# Reading an antibody interface on a Lacticaseibacillus DUF2187 protein

The target is a DUF2187 domain-containing protein from Lacticaseibacillus, possibly just one domain of it: MDAITRDAIVACAANGNMEHDFIGQVVKVYENSALVQILEHHADDRMNARELLHQVVISLRQMTVMTPGRPAEEEAAEALESVG

The starting binder is an antibody Fv: VH: QVQLVQSGAEVKKPGSSVKVSCKASGGSSFILGIGWVRQAPGQGLEWVGSVNTIRGTTNYARKFQGRVTITADKSSNIAYMELTSLRFEDTAVYYCARVYTYYESGGGGVAIYGMGVWGQGTTVTVSS VL: QSALTQPPSASGSPGQSVTISCTGTYNDLGDDDDVSWYQQHAGKVPKLMIFEGRPYSSGVPDRFSGSKSGNTASLTVSGLQAEDEADYYCSSYTSDGKSVVFGGGTKLTVL

Backbone model:
């Protein structure tokens, strides 16, 4: 399984904020979750996506990498600098 | 921060073809869906068509059907738009843009509703 | 089967509000108002400003807003500033959802 890193394209499982699966791009990685820019969502999630401004924090366990992002080493270094 | 970088300006004769590239940068692969929009000098924006690399689908505006081919290579992060049988009125700036889409259950179709990241544009001039 | 009609021009003085309309035919704008608005300064690439009635990102000033009533979507620019002088395009999609339709564009002049 590829590491979930910034810029990865991820398939995301439905959660409390999105009622259906969606596809997005990782904007920022946290310890157990990531901020994802929503790129494709189910039509019934249109209002949910709008209210979230097309960005959602979602658990890493609910993601599958479709296209790898930045190398894990680079992402880990930047995550440490960003935590503050 | 995805950036879309397009190939350089082209000068073409009527009846020839042009193939414009659009490369996503800022990581390994960021092309989910790419739309193509053109703008003739002094005119408005005009939709050409799109490709969705996850779904493997393409759609072309009726005006361009039969003359345009839009493709993408996920491994290289490059999308292409090829327009054939060029005419004077095809002179325009051609933009690529990453699309926002939604899908419906059971339908298989994907609708486009916004374009948030744009390439810098490629000027295509058709001149004798 | 939609055509999006915008006024060819609009104008206002600094500090005023200007509204630009985008009108489809009956039922052309769909149920959920998928109208987007793009700003294009002369010689520049289009920029997505309004996405589903709201500013697209934090880089879009809050003075830009979108609304819809019936078959007419509106872009309102409040507190008009000189840098708002640009062309503005609305967009939606065809009835089959597979193509984008643009309005003809509105040249906004700041007096």
């Amino acid at each position: 399984m590829d590491a979930i890193t910034r810029d990865a394209i991820v398939a995301c499982a439905a959660n409390g904020n999105m009622e259906h699966d969606f596809i997005g791009q990782v904007v920022k990685v946290y310890e157990n979750s990531a901020l994802v820019q929503i790129l494709e969502h189910h039509a019934d999630d249109r209002m949910n996506a709008r209210e979230l401004l097309h960005q959602v924090v979602i658990s890493l366990r609910q993601m599958t990498v479709m296209t790898p992002g930045r190398p894990a080493e680079e992402e880990a270094a930047e995550a440490l600098e960003s935590v503050g | 921060q995805v950036q879309l970088v397009q190939s350089g300006a082209e000068v073409k004769k009527p009846g020839s073809s042009v193939k414009v590239s659009c490369k996503a940068s800022g990581g390994s692969s960021f092309i989910l869906g790419i739309g193509w929009v053109r703008q003739a000098p002094g005119q408005g924006l005009e939709w050409v068509g799109s490709v969705n690399t996850i779904r493997g689908t393409t759609n072309y505006a009726r005006k361009f059907q039969g003359r345009v081919t839009i493709t993408a290579d996920k491994s290289s992060n490059i999308a292409y738009m090829e327009l054939t049988s060029l005419r004077f009125e095809d002179t325009a700036v051609y933009y690529c843009a990453r699309v926002y889409t939604y899908y419906e259950s059971g339908g298989g179709g994907v609708a486009i509703y916004g374009m948030g990241v744009w390439g810098q544009g490629t000027t295509v001039t058709v001149s004798s | 089967q939609s055509a999006l009609t915008q006024p060819p021009s609009a104008s206002g003085s600094p500090g005023q509000s200007v509204t630009i309309s985008c009108t489809g035919t009956y039922n052309d704008l769909g149920d959920d108002d998928d109208v987007s608005w793009y700003q294009q300064h002369a010689g520049k690439v289009p920029k997505l400003m309004i996405f589903e009635g709201r500013p697209y990102s934090s880089g879009v000033p809050d003075r830009f807003s979108g609304s819809k009533s019936g078959n007419t979507a509106s872009l309102t620019v409040s507190g008009l500033q000189a840098e708002d002088e640009a062309d503005y395009y609305c967009s939606s999609y065809t009835s089959d959802g597979k193509s984008v339709v643009f309005g003809g564009g509105t040249k906004l002049t700041v007096l």

The site combines strand residues, notably Leu39 through His42, with nearby loops and the helical Arg46 and Arg50. CDR-H3 runs along that strand, pairing backbone to backbone, while VL faces the arginines and His54. Binder residues are labelled VH or VL and numbered sequentially along each chain; unlabelled residues belong to the target. Every structure and binding effect here comes from computation, not measurement.

## Trial 1: VH Tyr102

Arginine in place of VH Tyr102 leaves the ranking essentially unchanged. Like the tyrosine, it rests against His41 and Ala43. It also reaches Arg46, but that brings like charges together, which may cancel any benefit. The tyrosine stays.

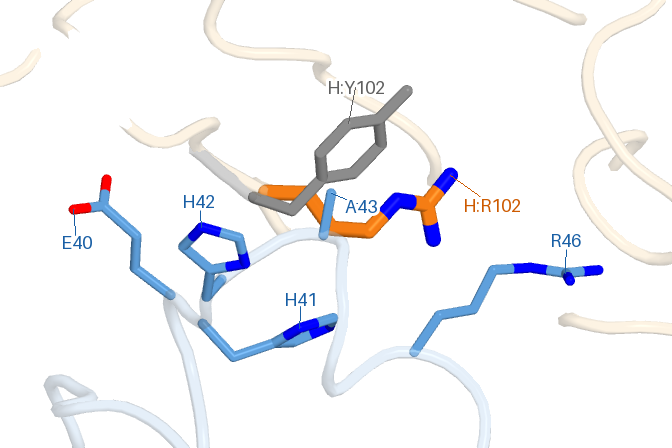
Arginine (orange) in place of VH Tyr102 (gray), with the target's His41, Ala43 and Arg46 among the residues in blue. In every panel, a dashed line is a polar contact in that particular model; some don't hold up in repeat predictions, and the text doesn't count them.

## Trial 2: VH Ser28, Arg98, Val99 and Tyr103

Threonine in place of VH Ser28, glycine in place of VH Arg98, asparagine in place of VH Val99 and glycine in place of VH Tyr103 together rank far lower. No reliable binding arrangement emerges. VH Arg98 had hydrogen-bonded to Gln25, and VH Tyr103 had covered Glu40 through His42. Stripping those side chains is plausibly costly, though no single change can be blamed.

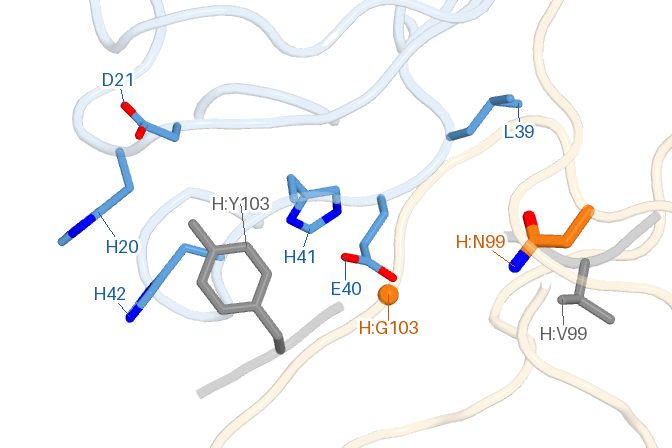
Glycine at VH 103 and asparagine at VH 99, overlaid on the earlier pose near Asp21 and Leu39 through His42.

## Trial 3: VH Tyr100

Valine in place of VH Tyr100 is predicted to weaken binding. The ring lay against Leu39, which the shorter valine only grazes. VH Ile54 also loses Met66, although VL Arg54 gains a hydrogen bond to the Arg50 backbone. Valine seems too small to cover this surface.

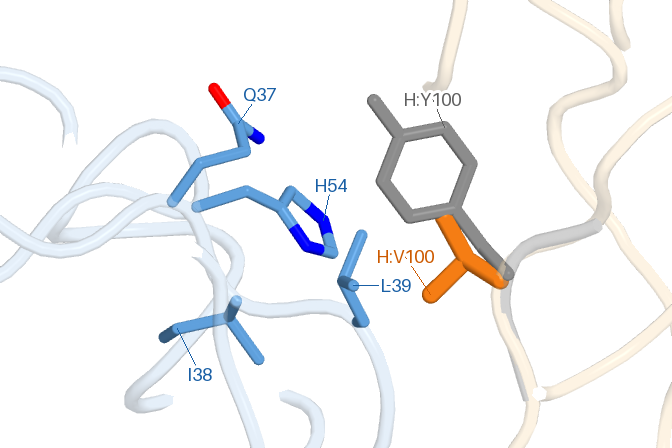
Valine in place of VH Tyr100, beside Gln37, Ile38 and Leu39.

## Trial 4: VH Thr101

With valine in place of VH Thr101, the result is a predicted loss. Threonine hydrogen-bonds to Glu40 while its backbone pairs with Leu39 and His41. Valine has nearly the same shape but no hydroxyl. All those bonds disappear, and VH Tyr103 loses contact with Asp21, His41 and His42. The hydroxyl may help hold the loop against the strand.

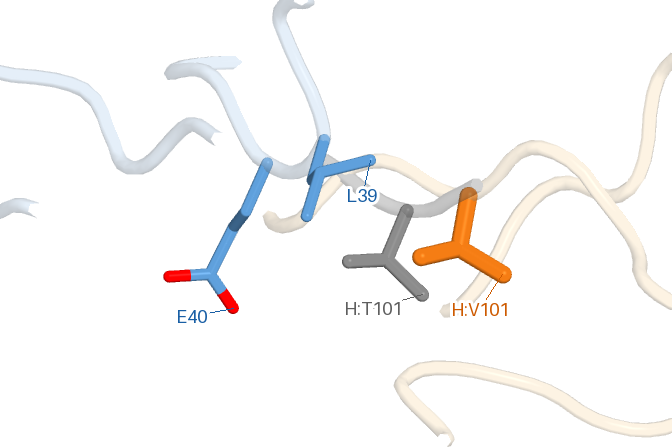
Valine in place of VH Thr101, next to Leu39 and Glu40.

## Trial 5: VL Arg54

Asparagine in place of VL Arg54 is expected to enhance affinity. The arginine merely brushed Arg50, whereas asparagine settles against Leu53. A compact, neutral residue probably suits a surface that already carries positive charge. This change enters the working design.

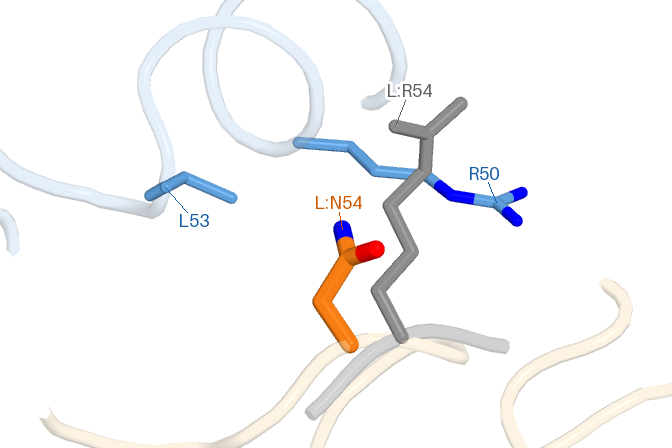
Asparagine in place of VL Arg54, with Arg50 and Leu53.

## Trial 6: VH Asn52

Serine in place of VH Asn52 ranks about level with the working design. Asparagine makes only a glancing contact with Glu40 at this stage, and serine makes no lasting one. Little seems to be at stake, and asparagine is retained.

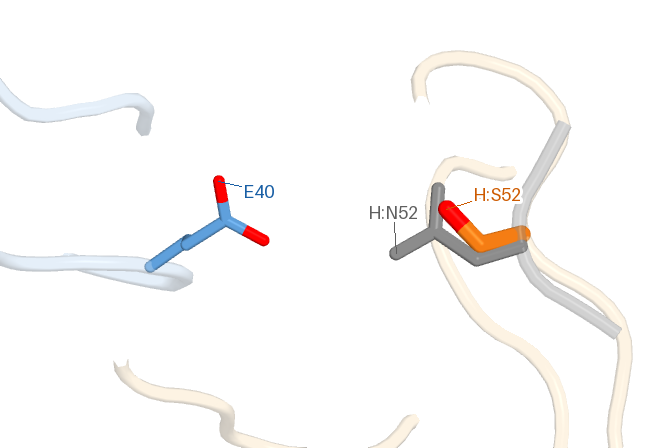
Serine in place of VH Asn52, near Glu40.

## Trial 7: VH Tyr113

Isoleucine in place of VH Tyr113 brings a predicted gain. The tyrosine pressed against His41 and His54 and hydrogen-bonded to both, while isoleucine hardly reaches either. Those losses do not explain the improvement. VH Tyr100 does gain contact with Gln37, so the smaller residue may let the loop seat better. Isoleucine is carried forward.

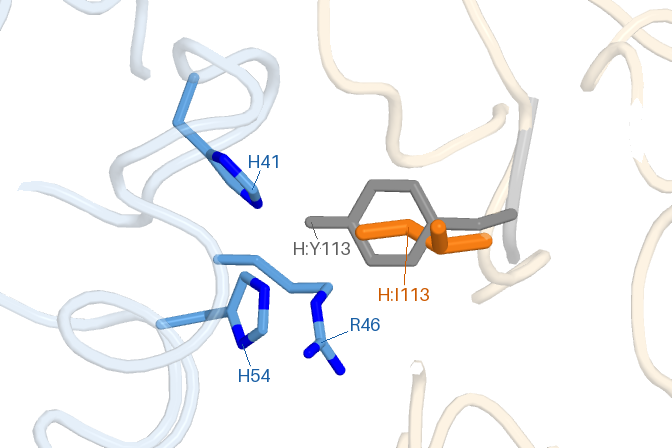
Isoleucine in place of VH Tyr113, with His41, Arg46 and His54.

## Trial 8: VH Ser28, Leu32, Thr101 and Tyr103

This trial combines leucine in place of VH Ser28, lysine in place of VH Leu32, arginine in place of VH Thr101 and histidine in place of VH Tyr103. It is far inferior by the score, and its position on the target becomes uncertain. The original residues touched Gly69, Leu39 and the paired strand. Charge beside hydrophobic Leu39 and bulk at VH 101 are possible causes, but neither is isolated.

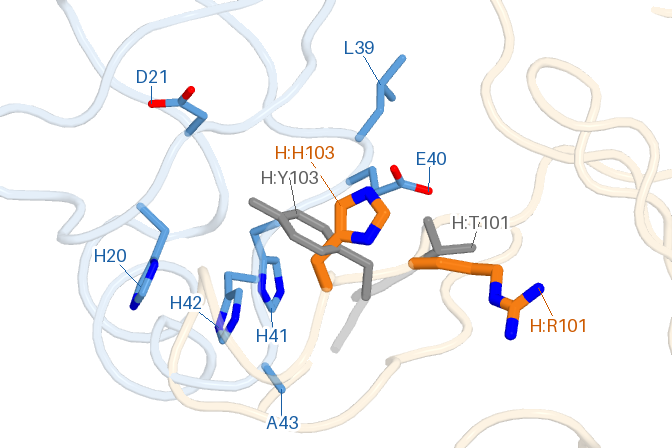
Histidine at VH 103 and arginine at VH 101, superimposed on the earlier pose beside Asp21 and Leu39 through Ala43.

## Trial 9: VH Tyr102

Phenylalanine in place of VH Tyr102 is predicted to strengthen binding. The ring keeps His41 and Ala43 and now also lies against Arg46. Arginine reached the same residues in trial 1 without a gain, which suggests that this spot prefers an uncharged ring and has no need for the hydroxyl. The working design takes the phenylalanine.

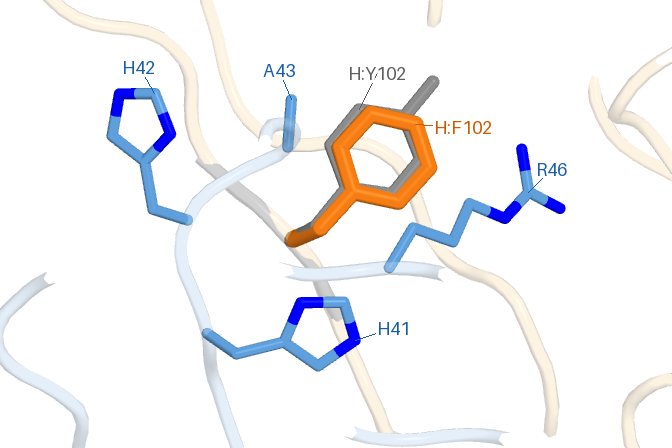
Phenylalanine in place of VH Tyr102, alongside His41, Ala43 and Arg46.

## Trial 10: VL Asp31

Glutamate in place of VL Asp31 makes no real difference to the ranking. Neither acid holds a contact with the target, and the charge is the same. Aspartate remains.

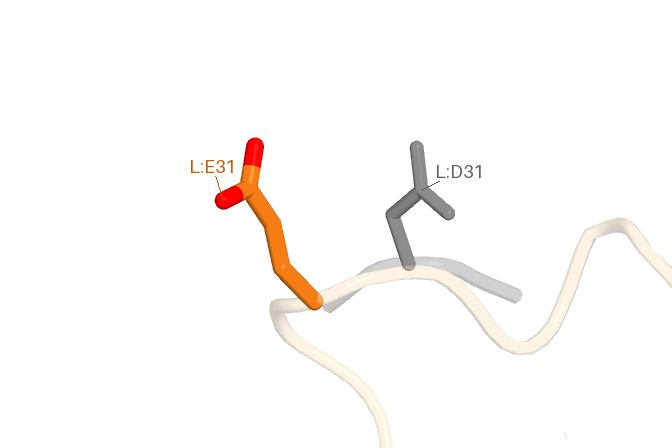
Glutamate in place of VL Asp31, with no target residue near enough to show.

## Trial 11: VH Thr101 and Tyr103, VL Glu52 and Tyr93

A large predicted loss follows from valine in place of VH Thr101, phenylalanine in place of VH Tyr103, threonine in place of VL Glu52 and glutamate in place of VL Tyr93. The complex cannot be modelled with confidence. VL Glu52 had formed salt bridges with Arg46 and Arg50, VL Tyr93 had hydrogen-bonded to Arg46, and both VH residues had gripped the strand. The valine already ranked lower alone, but the shares of the other changes are unknown.

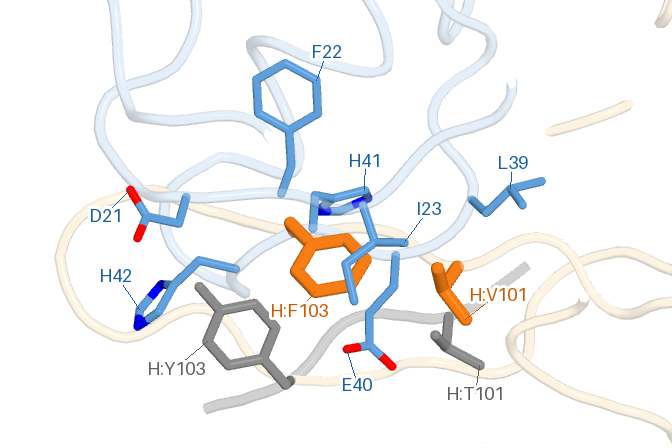
Phenylalanine at VH 103 and valine at VH 101, placed on the earlier pose near Asp21, Ile23 and Leu39 through His42.

## Trial 12: VH Thr101

Serine in place of VH Thr101 is on a par with the working design by the score. It preserves the hydrogen bond to Glu40 and the backbone pairing with Leu39 and His41. Valine kept the methyl and ranked lower, so the hydroxyl appears to be what matters. Threonine stays.

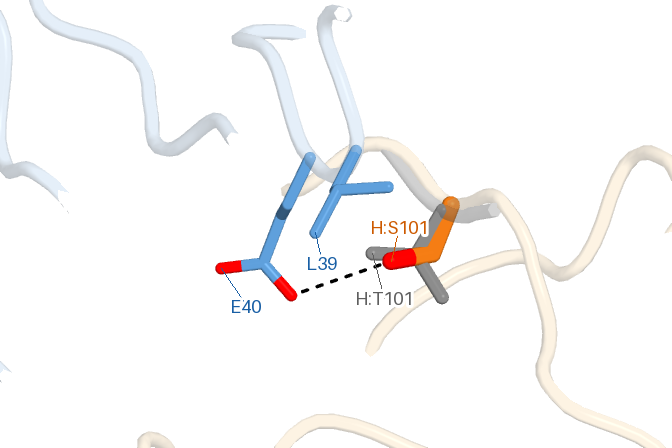
Serine in place of VH Thr101, beside Leu39 and Glu40.

## Trial 13: VL Phe51

Tyrosine in place of VL Phe51 is expected to reduce affinity sharply. Either ring at this framework position sits against His54, so the local contacts offer no explanation. Elsewhere, VH Asn52 loses a hydrogen bond to Glu40, VH Ile54 leaves Ile23, and VH Tyr100 leaves Gln37. Accommodating the hydroxyl may disturb the wider fit.

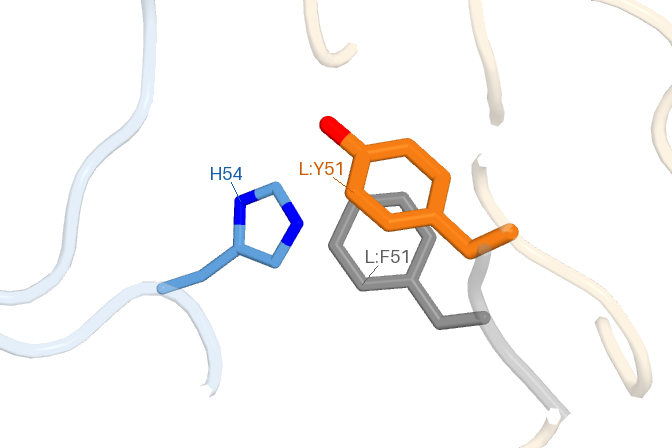
Tyrosine in place of VL Phe51, next to His54.

## Trial 14: VH Tyr103

Asparagine in place of VH Tyr103 ranks much lower, leaving no dependable pose. Tyrosine spans Glu40, His41 and His42, hydrogen-bonds to the Asp21 backbone, and pairs its own backbone with His41 and Ala43. Asparagine probably lacks the reach and surface to do this job. Here a change at this position is enough by itself to unsettle the modelled complex.

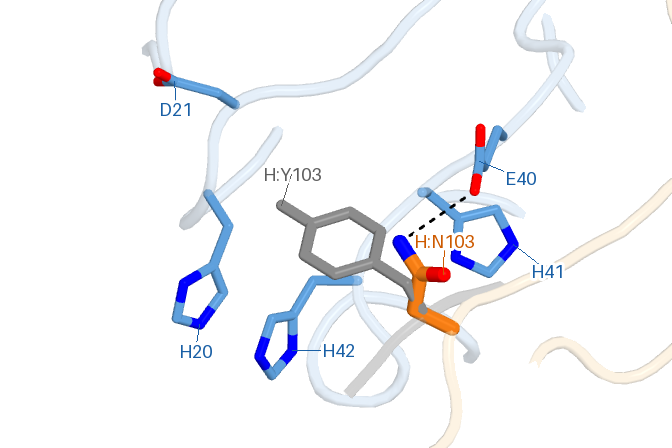
Asparagine in place of VH Tyr103, among His20, Asp21 and Glu40 through His42.

## Trial 15: VH Ser105

Alanine in place of VH Ser105 is inferior by the score. Serine hydrogen-bonds to His42 through both side chain and backbone, while alanine keeps only a faint touch. A new bond from VH Ser29 to Gln25 does not make up the difference. A small polar side chain seems to fit this spot.

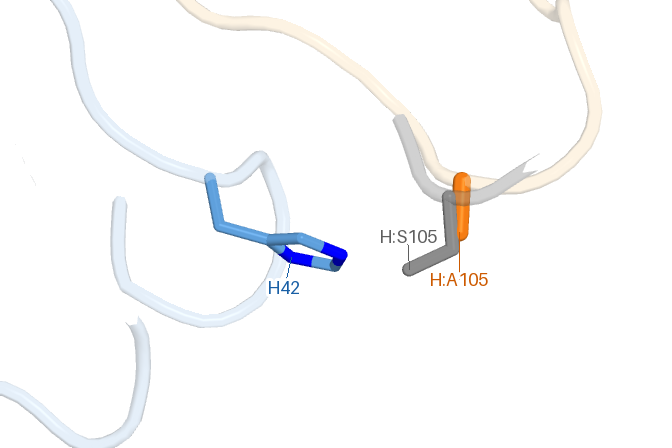
Alanine in place of VH Ser105, beside His42.

## Trial 16: VH Ile112, VL Asp31, Asp33 and Tyr93

Valine in place of VH Ile112, glutamate in place of VL Asp31, asparagine in place of VL Asp33 and serine in place of VL Tyr93 together give a predicted gain. The first two positions have no persistent target contact before or after. VL Asn33 trades a salt bridge to Arg46 for a hydrogen bond, and VL Ser93 gives up the tyrosine's hold on that arginine. These contacts do not account for the gain, and no one change earns the credit. All four join the working design.

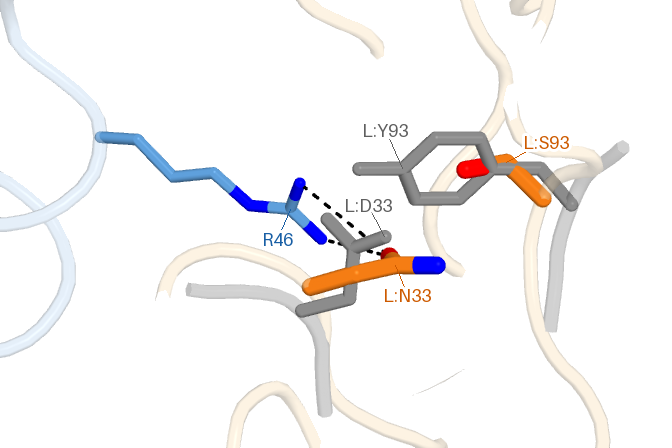
Asparagine in place of VL Asp33 and serine in place of VL Tyr93, near Arg46.

## Trial 17: VH Phe102 and Ser105, VL Asp32 and Glu52

Glutamine in place of VH Phe102, tyrosine in place of VH Ser105, tryptophan in place of VL Asp32 and glutamine in place of VL Glu52 are jointly predicted to weaken binding. VH Gln102 loses Arg46, and VH Tyr105 leans on His42 without hydrogen-bonding. VL Trp32 drops a backbone bond to Arg50, while VL Gln52 keeps hydrogen bonds to Arg50 and His54 but cannot form salt bridges. VL Asn33 also lets go of Arg46. A looser hold on the arginines may contribute, despite added VH contacts at Glu40 and Ala43.

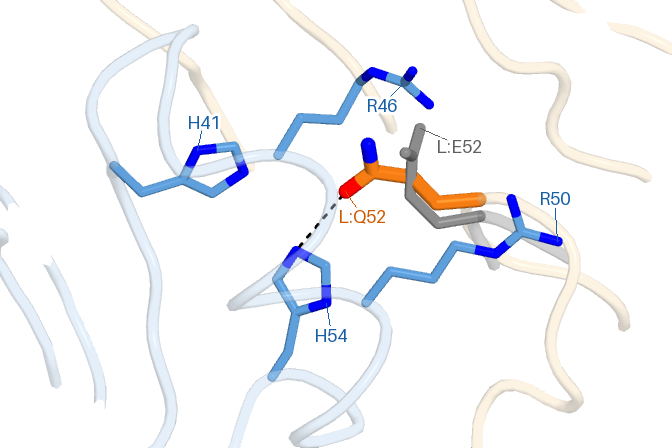
Glutamine in place of VL Glu52, with His41, Arg46, Arg50 and His54.

## Trial 18: VH Tyr100

Leucine in place of VH Tyr100 produces a large predicted loss. In the working design the ring covers Gln37, Ile38 and Leu39, but leucine only skims Leu39. The binder shifts, picking up contacts with Asp7, Glu40 and His54, while VH Thr101 loses its strand pairing and its bond to Glu40. With valine also ranking lower, hydrophobicity alone seems insufficient: the broad ring probably matters.

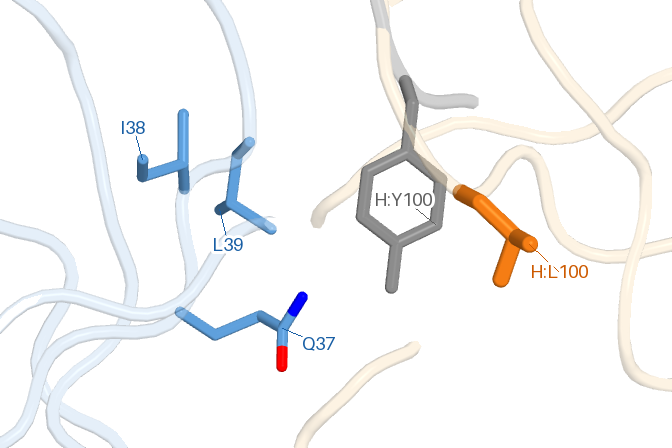
Leucine in place of VH Tyr100, facing Gln37, Ile38 and Leu39.

## What this target wants

The best design overall is the one from trial 16: VH: QVQLVQSGAEVKKPGSSVKVSCKASGGSSFILGIGWVRQAPGQGLEWVGSVNTIRGTTNYARKFQGRVTITADKSSNIAYMELTSLRFEDTAVYYCARVYTFYESGGGGVAVIGMGVWGQGTTVTVSS VL: QSALTQPPSASGSPGQSVTISCTGTYNDLGEDNDVSWYQQHAGKVPKLMIFEGNPYSSGVPDRFSGSKSGNTASLTVSGLQAEDEADYYCSSSTSDGKSVVFGGGTKLTVL

It carries VH Phe102, Val112 and Ile113, with VL Glu31, Asn33, Asn54 and Ser93. It ranks far higher than the start, and its interface is predicted with confidence.

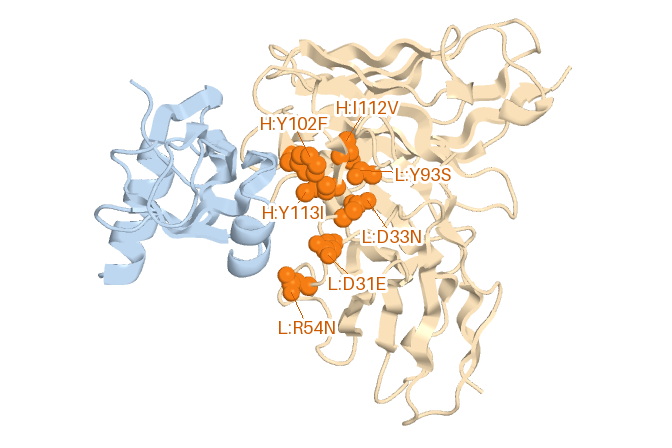
The final complex, with the target in pale blue, the binder in pale orange and side chains that differ from the start as orange spheres.

Above all, the predictions favor a CDR-H3 that stays paired with the target's strand. That means tyrosine at VH 100 over Gln37 through Leu39, threonine or serine at VH 101 for Glu40, and phenylalanine at VH 102 against His41, Ala43 and Arg46. Tyrosine at VH 103 spans Glu40 through His42, and serine at VH 105 bonds to His42. At VH 113, isoleucine is preferred to tyrosine despite touching less.

On the VL side, they favor phenylalanine at 51 against His54 and neutral asparagine at 54 beside Leu53. Glutamate at VL 52 complements Arg46 and Arg50, though it was never changed alone.

The predictions argue against smaller aliphatic residues at VH 100, shrinking VH Tyr103, removing the hydroxyl at VH 101 or 105, and adding one at VL 51.